# Designing a minibinder for a Trichoplax Cx9C protein

The target is the IMS import disulfide relay-system CHCH-CHCH-like Cx9C domain-containing protein from Trichoplax.

Target sequence: MADDETAVPLEEAINFAAQGCMSEVEAYADCVSKNRRTWYKECKEHKFNLNKCTAESPIIVTIKRECSAGYNLCLRDNPTNPYACNKELRAFAKCAKDILEKATAEGQ

Starting binder: SLRERVRRALDHAQLMLLATGPSPERLAEAFVDMLRQEVGPLSESLARRIAEVMRGFGLLPKDAERGRRAIIEDFAELIEEDQ

Predicted starting complex, target first:
């Protein structure tokens, strides 16, 4: 399972990326909260808009490009047990943390 | 608790989505596999229902807490109704 070290840096990256996509985040979250049990059907357009916006985020693009290879390989080798790749996920998270810290320092 | 176990599996799936960008089908399969490890065996009909719902999941940041809580509760309710 992901530990606190892994979860915290990646949530920070998601939150940083979301700053450029706040209207998409709010639309999807509002749709989900108002459509209990049915959001997976009712909120598809909002999901698509949000995922597109975040996937195009420069920080997300950089993190995926620089950090994801080991984790991707492990998931390919362990298709029915993602928790088998927790070490690789921790390495991904550390790499993402370093990129986020550099981006934050430069943007400040 | 059941909601905490659902949350862990969902958080992990969200990290997979960020890291790898899998198809909705692959993400849903992974989520079901992780839920089996968190909560034990899931009937095939429950697993299919969970996968159907998970294919509609989008990446939610921490600031979208109402959305995250609603999703977690909806999955927990599906499991409770089957148990």
């Amino acid at each position: 399972m992901a530990d606190d070290e892994t979860a915290v840096p990646l949530e920070e990256a998601i939150n940083f990326a979301a700053q450029g996509c706040m209207s998409e985040v709010e639309a999807y979250a509002d749709c989900v909260s108002k459509n209990r049990r049915t959001w997976y059907k009712e909120c598809k357009e909002h999901k698509f808009n949000l995922n597109k916006c975040t996937a195009e985020s420069p920080i997300i693009v950089t993190i995926k490009r620089e950090c994801s290879a080991g984790y991707n390989l492990c998931l390919r080798d362990n298709p029915t047990n993602p928790y088998a790749c927790n070490k690789e996920l921790r390495a991904f998270a550390k790499c993402a943390k370093d990129i986020l810290e550099k981006a934050t320092a430069e943007g400040q | 608790s059941l909601r905490e176990r659902v949350r862990r599996a969902l958080d992990h799936a969200q990290l997979m989505l960020l890291a790898t960008g899998p198809s909705p089908e692959r993400l849903a399969e992974a989520f079901v596999d992780m839920l089996r490890q968190e909560v034990g065996p899931l009937s095939e009909s429950l697993a299919r229902r969970i996968a159907e719902v998970m294919r509609g999941f989008g990446l939610l940041p921490k600031d979208a807490e109402r959305g995250r809580r609603a999703i977690i509760e909806d999955f927990a309710e599906l499991i409770e109704e089957d148990q």

Every structure and binding outcome here is a computed prediction, with no affinity measurement behind it.

## Helix 2 and the loop after helix 3

Binder Met34 rests on target Pro82 and Tyr83, and binder Ala70 on target Arg36. Does M34F/A70L bind worse than the starting design?

Prediction: Yes, far worse. No reliable bound arrangement emerges, so contacts cannot show which enlargement is responsible.

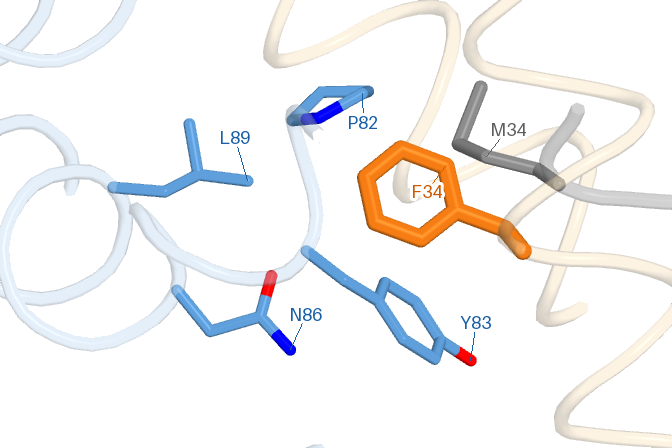
M34F beside target Pro82 and Tyr83, with the old side chain gray, the new one orange and target residues blue. Here and below, any dashes link polar atoms that lie close in one sampled model; a bond that most other predictions lack is treated as absent in the text.

Binder Gly58 hydrogen-bonds to target Tyr28 through its backbone. Does G58A deserve priority?

Prediction: Yes, binding rises, and this becomes the running best. Alanine keeps the bond and adds packing against target Tyr28, Lys47 and Leu50, probably filling a small gap.

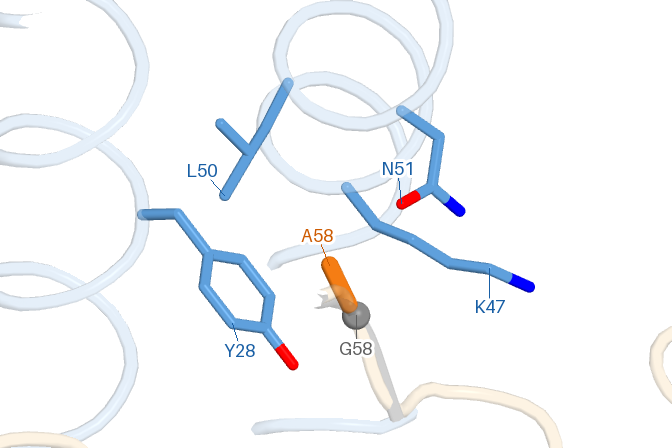
G58A with target Tyr28, Lys47 and Leu50.

Binder Ala58 now occupies that spot, while binder Leu78 leans on target Arg37. Does A58I/L78A weaken or strengthen the grip?

Prediction: It weakens it greatly. Ile58 additionally reaches target Asn51, but binder Gly56 loses its bond to target Tyr28, and Ala78 makes no lasting contact. Isoleucine may crowd the loop, though either change could be responsible.

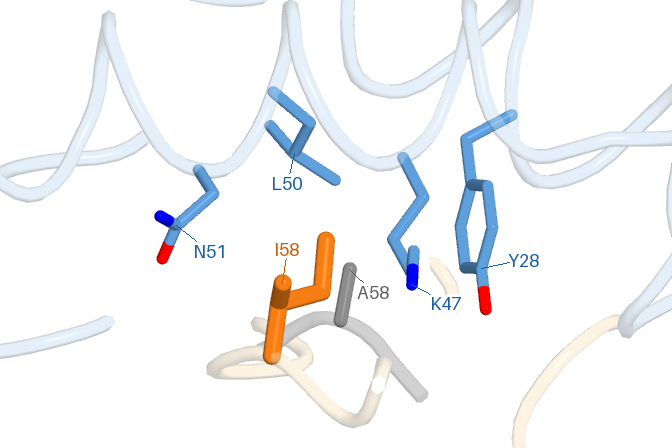
A58I with target Tyr28, Lys47, Leu50 and Asn51.

## Around the target's aromatic residues

Binder Val53 packs against target Trp39 and Tyr40; binder Gly67 grazes target Ala29 and Val32. Is V53R/G67A tolerated without loss of affinity?

Prediction: Yes, affinity even improves, and both changes carry forward. Arg53 keeps the packing and hydrogen-bonds to Tyr40, despite the like charge of target Arg37 nearby. Ala67 settles against Ala29 and Val32 and may steady its helix. Either change could supply the gain.

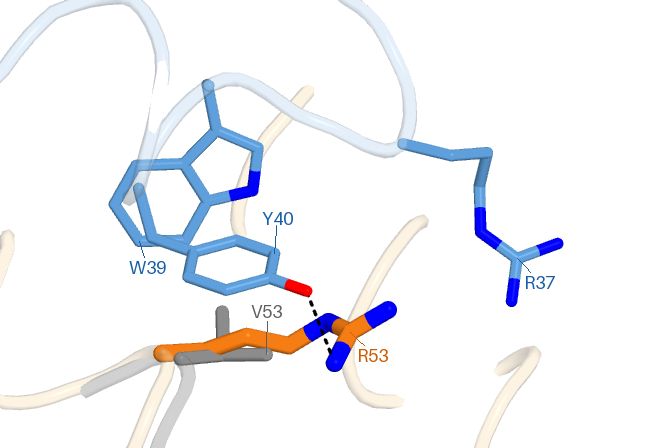
V53R with target Arg37, Trp39 and Tyr40.

The backbone of binder Gly56 bonds to target Tyr28. Does G56N bind better or worse than the running best?

Prediction: Neither; it is about the same. Asn56 retains that bond, adds one to target Tyr40's backbone and touches target Lys44. Binder Phe75 loses contact with target Trp39, perhaps offsetting these additions.

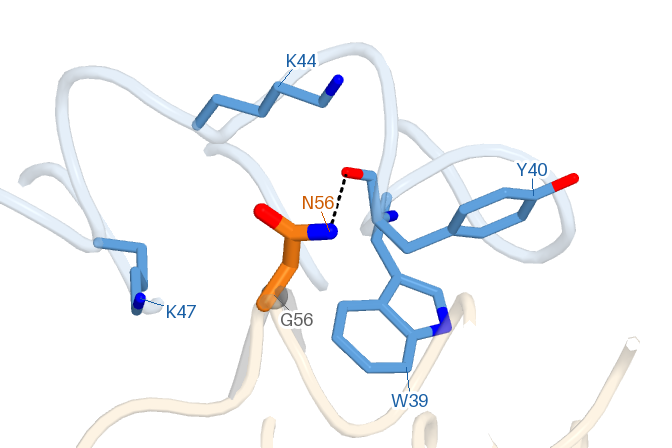
G56N with target Trp39, Tyr40 and Lys44.

Binder Ala19 sits against target Tyr71 and Phe92, and binder Arg66 brushes target Ser33. Is A19Q/R66K worse at binding than the running best?

Prediction: Yes, it is worse. Both new residues keep the same partners, but binder Thr20 loses target Tyr71 and Asn72. A longer, polar glutamine may suit this aromatic patch poorly, although it is not tested alone.

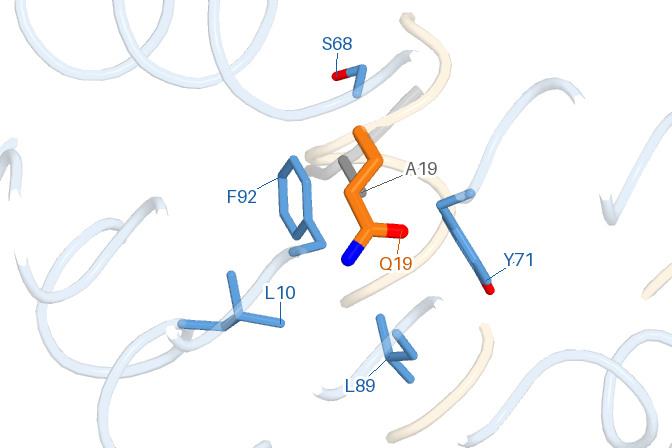
A19Q with target Tyr71 and Phe92.

Binder Gln37 hydrogen-bonds to target Asn81 and lies against target Tyr83. Should Q37R be prioritized?

Prediction: There is no particular reason to; binding is essentially unchanged. Arginine preserves both interactions and adds packing on Asn81, suggesting that either long polar side chain serves.

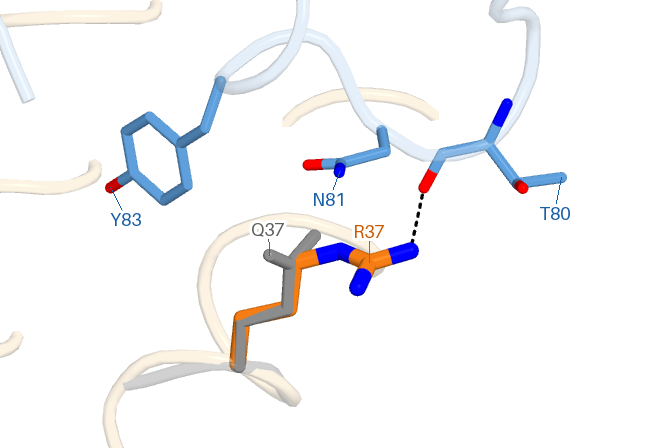
Q37R with target Asn81 and Tyr83.

Binder Met34 contacts target Pro82 and Tyr83. Binder Asp74 forms a salt bridge with target Arg37 and a hydrogen bond with target Trp39. Does M34V/D74P loosen or tighten the hold?

Prediction: It loosens it sharply. Val34 keeps its partners, whereas Pro74 forms neither polar interaction. Proline also tends to disrupt helices, making it the likelier, though unproven, cause.

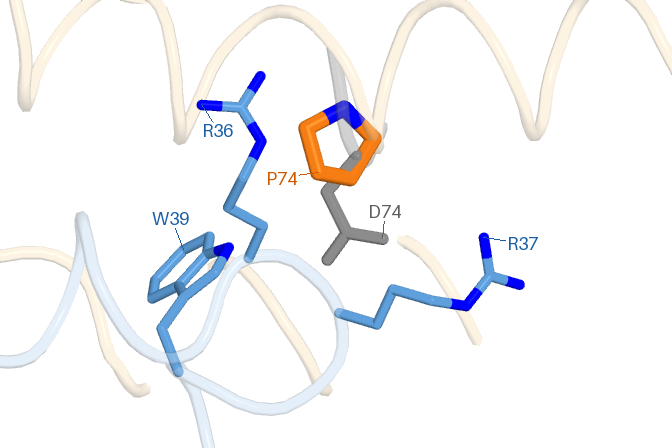
D74P with target Arg36, Arg37 and Trp39.

## Helices 1 and 4

Binder Leu18 nestles among target Leu10, Ile14 and Ile60. Does affinity survive L18W?

Prediction: No, some affinity is lost. Tryptophan also reaches target Ala13, Ile63 and Phe92, yet its rigid double ring probably fits this hydrophobic pocket poorly. More contact need not mean a better fit.

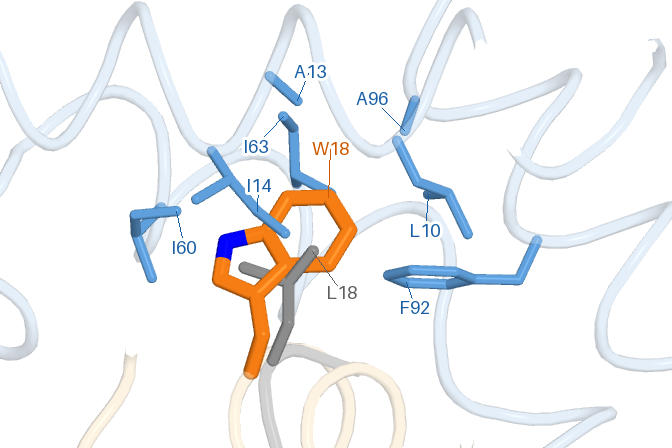
L18W among target Leu10, Ile14, Ile60 and Phe92.

Binder Leu17 and Arg66 only skim target Asn51 and Ser33, respectively. Would L17I/R66Y bind better or worse than the running best?

Prediction: About the same. Ile17 remains marginal, while Tyr66 packs against target Ala29 and Ser33 and hydrogen-bonds to target Asp30. Such peripheral contacts may be worth little.

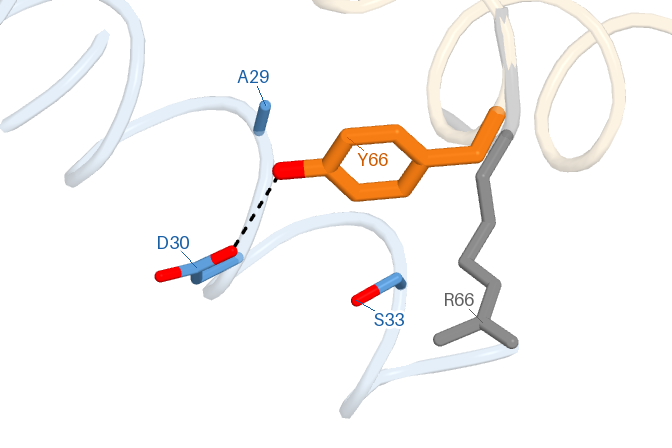
R66Y with target Ala29, Asp30 and Ser33.

Binder Ile71 touches target Val32 and Trp39. Is I71T a poorer binder than the running best?

Prediction: No, it is equivalent. Threonine keeps Trp39 and gives up Val32, so the latter contact seems dispensable.

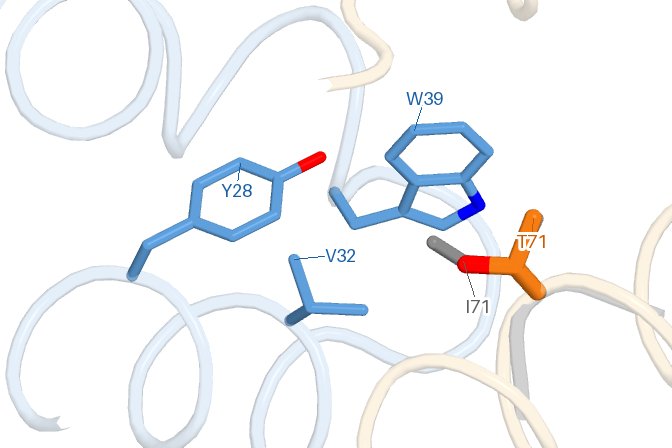
I71T with target Val32 and Trp39.

With binder Ile71 on those same partners and binder Asp74 bonded to target Arg37 and Trp39, is I71V/D74I worth prioritizing?

Prediction: No, binding falls steeply. Val71 keeps only Trp39, and Ile74 trades the polar bonds for packing on target Arg36. Since similarly sized threonine is tolerated at 71, losing Asp74 is the probable cause.

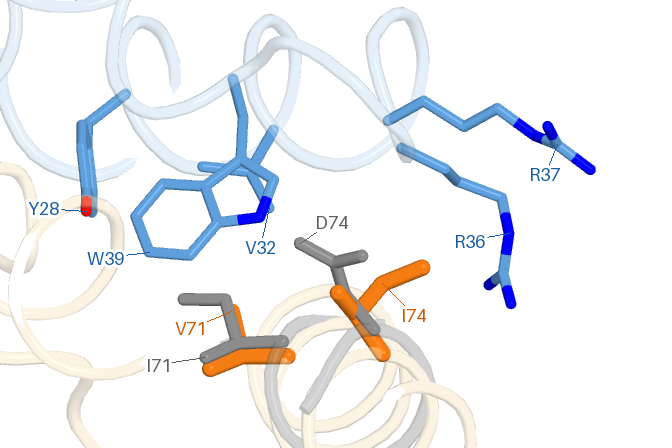
I71V/D74I with target Val32, Arg36, Arg37 and Trp39.

Binder Glu52 lies on target Tyr40, and binder Leu78 now scarcely reaches target Arg37. What does E52L/L78W do to the grip?

Prediction: It is essentially unchanged. Trp78 covers target Arg37, Trp39 and Tyr40, but Leu52 has no stable partner and binder Asp74 loses its salt bridge. Gains and losses may cancel.

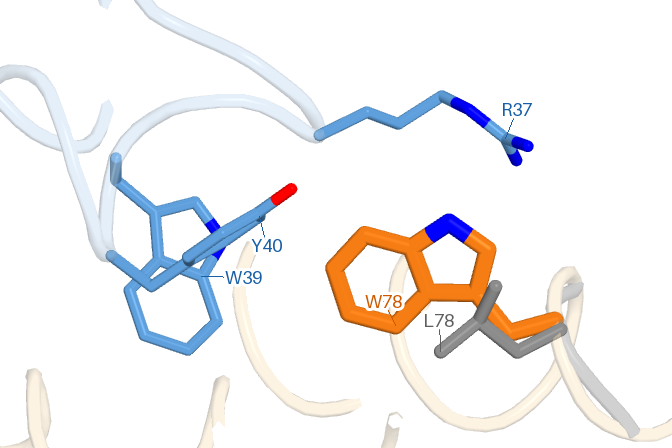
L78W with target Arg37, Trp39 and Tyr40.

Binder Met16 packs against target Leu75 and Pro82, and binder Ala67 against target Ala29 and Val32. Is M16I/A67Q tolerated?

Prediction: Yes, with affinity about unchanged. Both keep their partners, and Gln67 adds a hydrogen bond to target Ser33. Position 67 apparently has room for more than a methyl group.

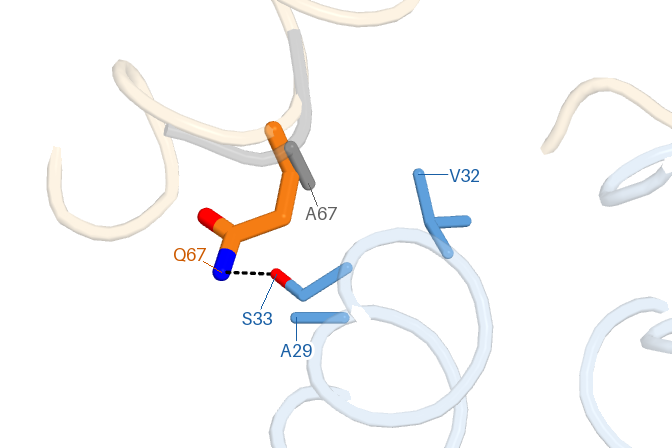
A67Q with target Ala29, Val32 and Ser33.

## Nonpolar patches and their edges

Binder Arg53 packs on target Trp39 and Tyr40, bonding to the latter, close to target Arg37. Is R53A better or worse than the running best?

Prediction: Neither. Alanine still touches both rings, shedding the hydrogen bond and the like-charge pairing together. Arginine thus seems unnecessary, which hints that G67A matters in the earlier gain.

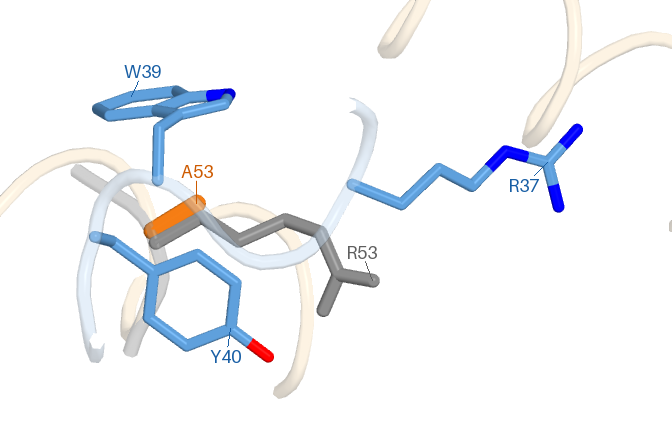
R53A with target Arg37, Trp39 and Tyr40.

Binder Leu18 contacts target Leu10, Ile14 and Ile60, while binder Ala30 hardly meets target Pro82. Does L18M/A30W bind worse than the running best?

Prediction: No, it binds better, and both changes are kept. Met18 adds target Phe92, perhaps flexing to fit where tryptophan cannot. Trp30 packs against target Leu75 and Pro82 and hydrogen-bonds to target Pro79's backbone. Their separate contributions are unknown.

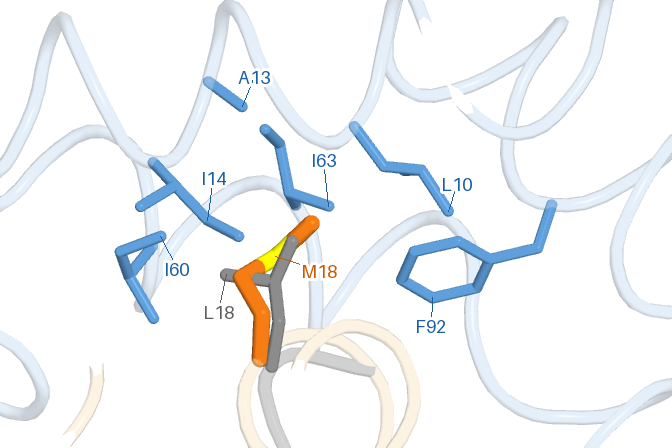
L18M among target Leu10, Ile14, Ile60 and Phe92.

Binder Leu15 rests on target Ala7 and Leu10, and binder Gly56 has its backbone bond to target Tyr28. Should L15M/G56E take priority?

Prediction: Not particularly; binding stays level. Met15 adds target Ala2 and Leu89, and Glu56 keeps its bond while forming a salt bridge with target Lys47. The contacts do not explain the lack of gain.

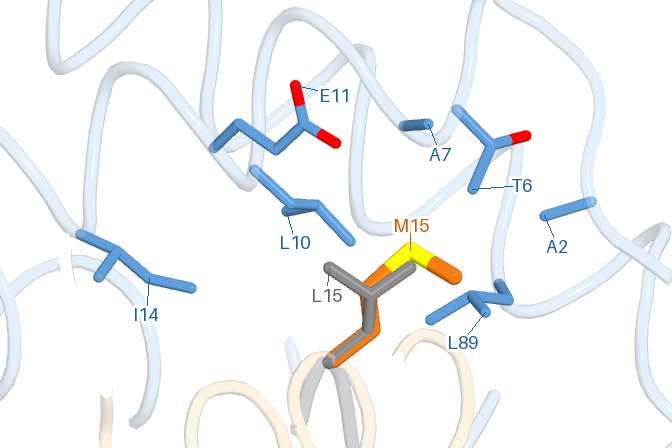
L15M with target Ala2, Ala7, Leu10 and Leu89.

Binder Arg53 lies against target Trp39 and Tyr40, and binder Leu60 against target Tyr28. Does R53F/L60P weaken or strengthen binding?

Prediction: It weakens it. Phe53 packs on both rings and target Arg37, while Pro60 leaves Tyr28 and binder Asp74 loses its salt bridge. Proline may distort the loop, but phenylalanine's bulk could also contribute.

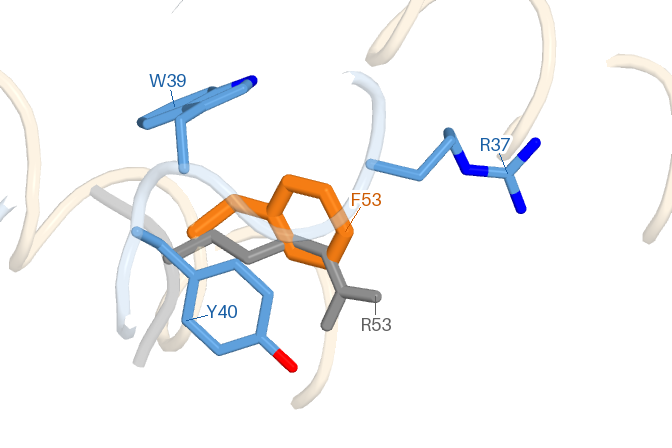
R53F with target Arg37, Trp39 and Tyr40.

## What the target wants

The best design combines L18M/A30W/V53R/G58A/G67A and is predicted to bind far better than the start.

Final binder: SLRERVRRALDHAQLMLMATGPSPERLAEWFVDMLRQEVGPLSESLARRIAERMRGFALLPKDAERARRAIIEDFAELIEEDQ

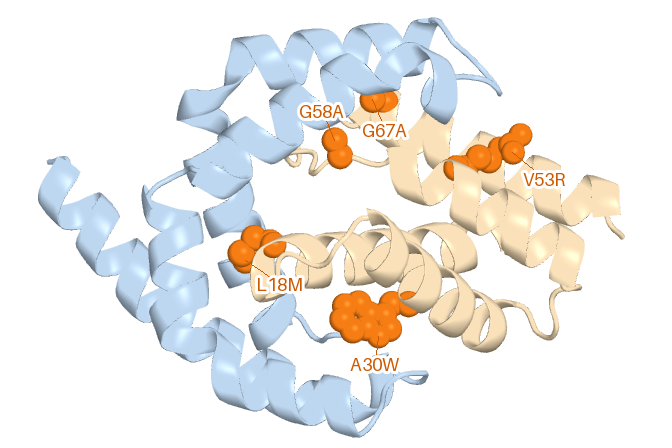
The final complex, with the target pale blue, the binder pale orange and side chains that differ from the start as orange spheres.

The predictions favor nonpolar side chains of well-matched size. Binder position 18 suits methionine or leucine in the pocket formed by target Leu10, Ile14 and Ile60. Alanine at 58 fits against target Tyr28, Lys47 and Leu50, the one gain traced to a single change. Binder Trp30 on target Leu75 and Pro82, and binder Ala67 on target Ala29 and Val32, each belong to a favorable pair.

The predictions also favor keeping binder Asp74 beside target Arg37 and Trp39. Its hydrogen bond may matter more than its salt bridge, which some equivalent designs lack. Binder Ala19, Met34 and Leu60 are prudent to retain, though each is replaced only alongside another change. Binder positions 37, 53, 56 and 71 accept alternatives without predicted benefit.

Avoid tryptophan at 18, and be wary of bulk at 58, proline at 60 or 74, and any loss of aspartate at 74.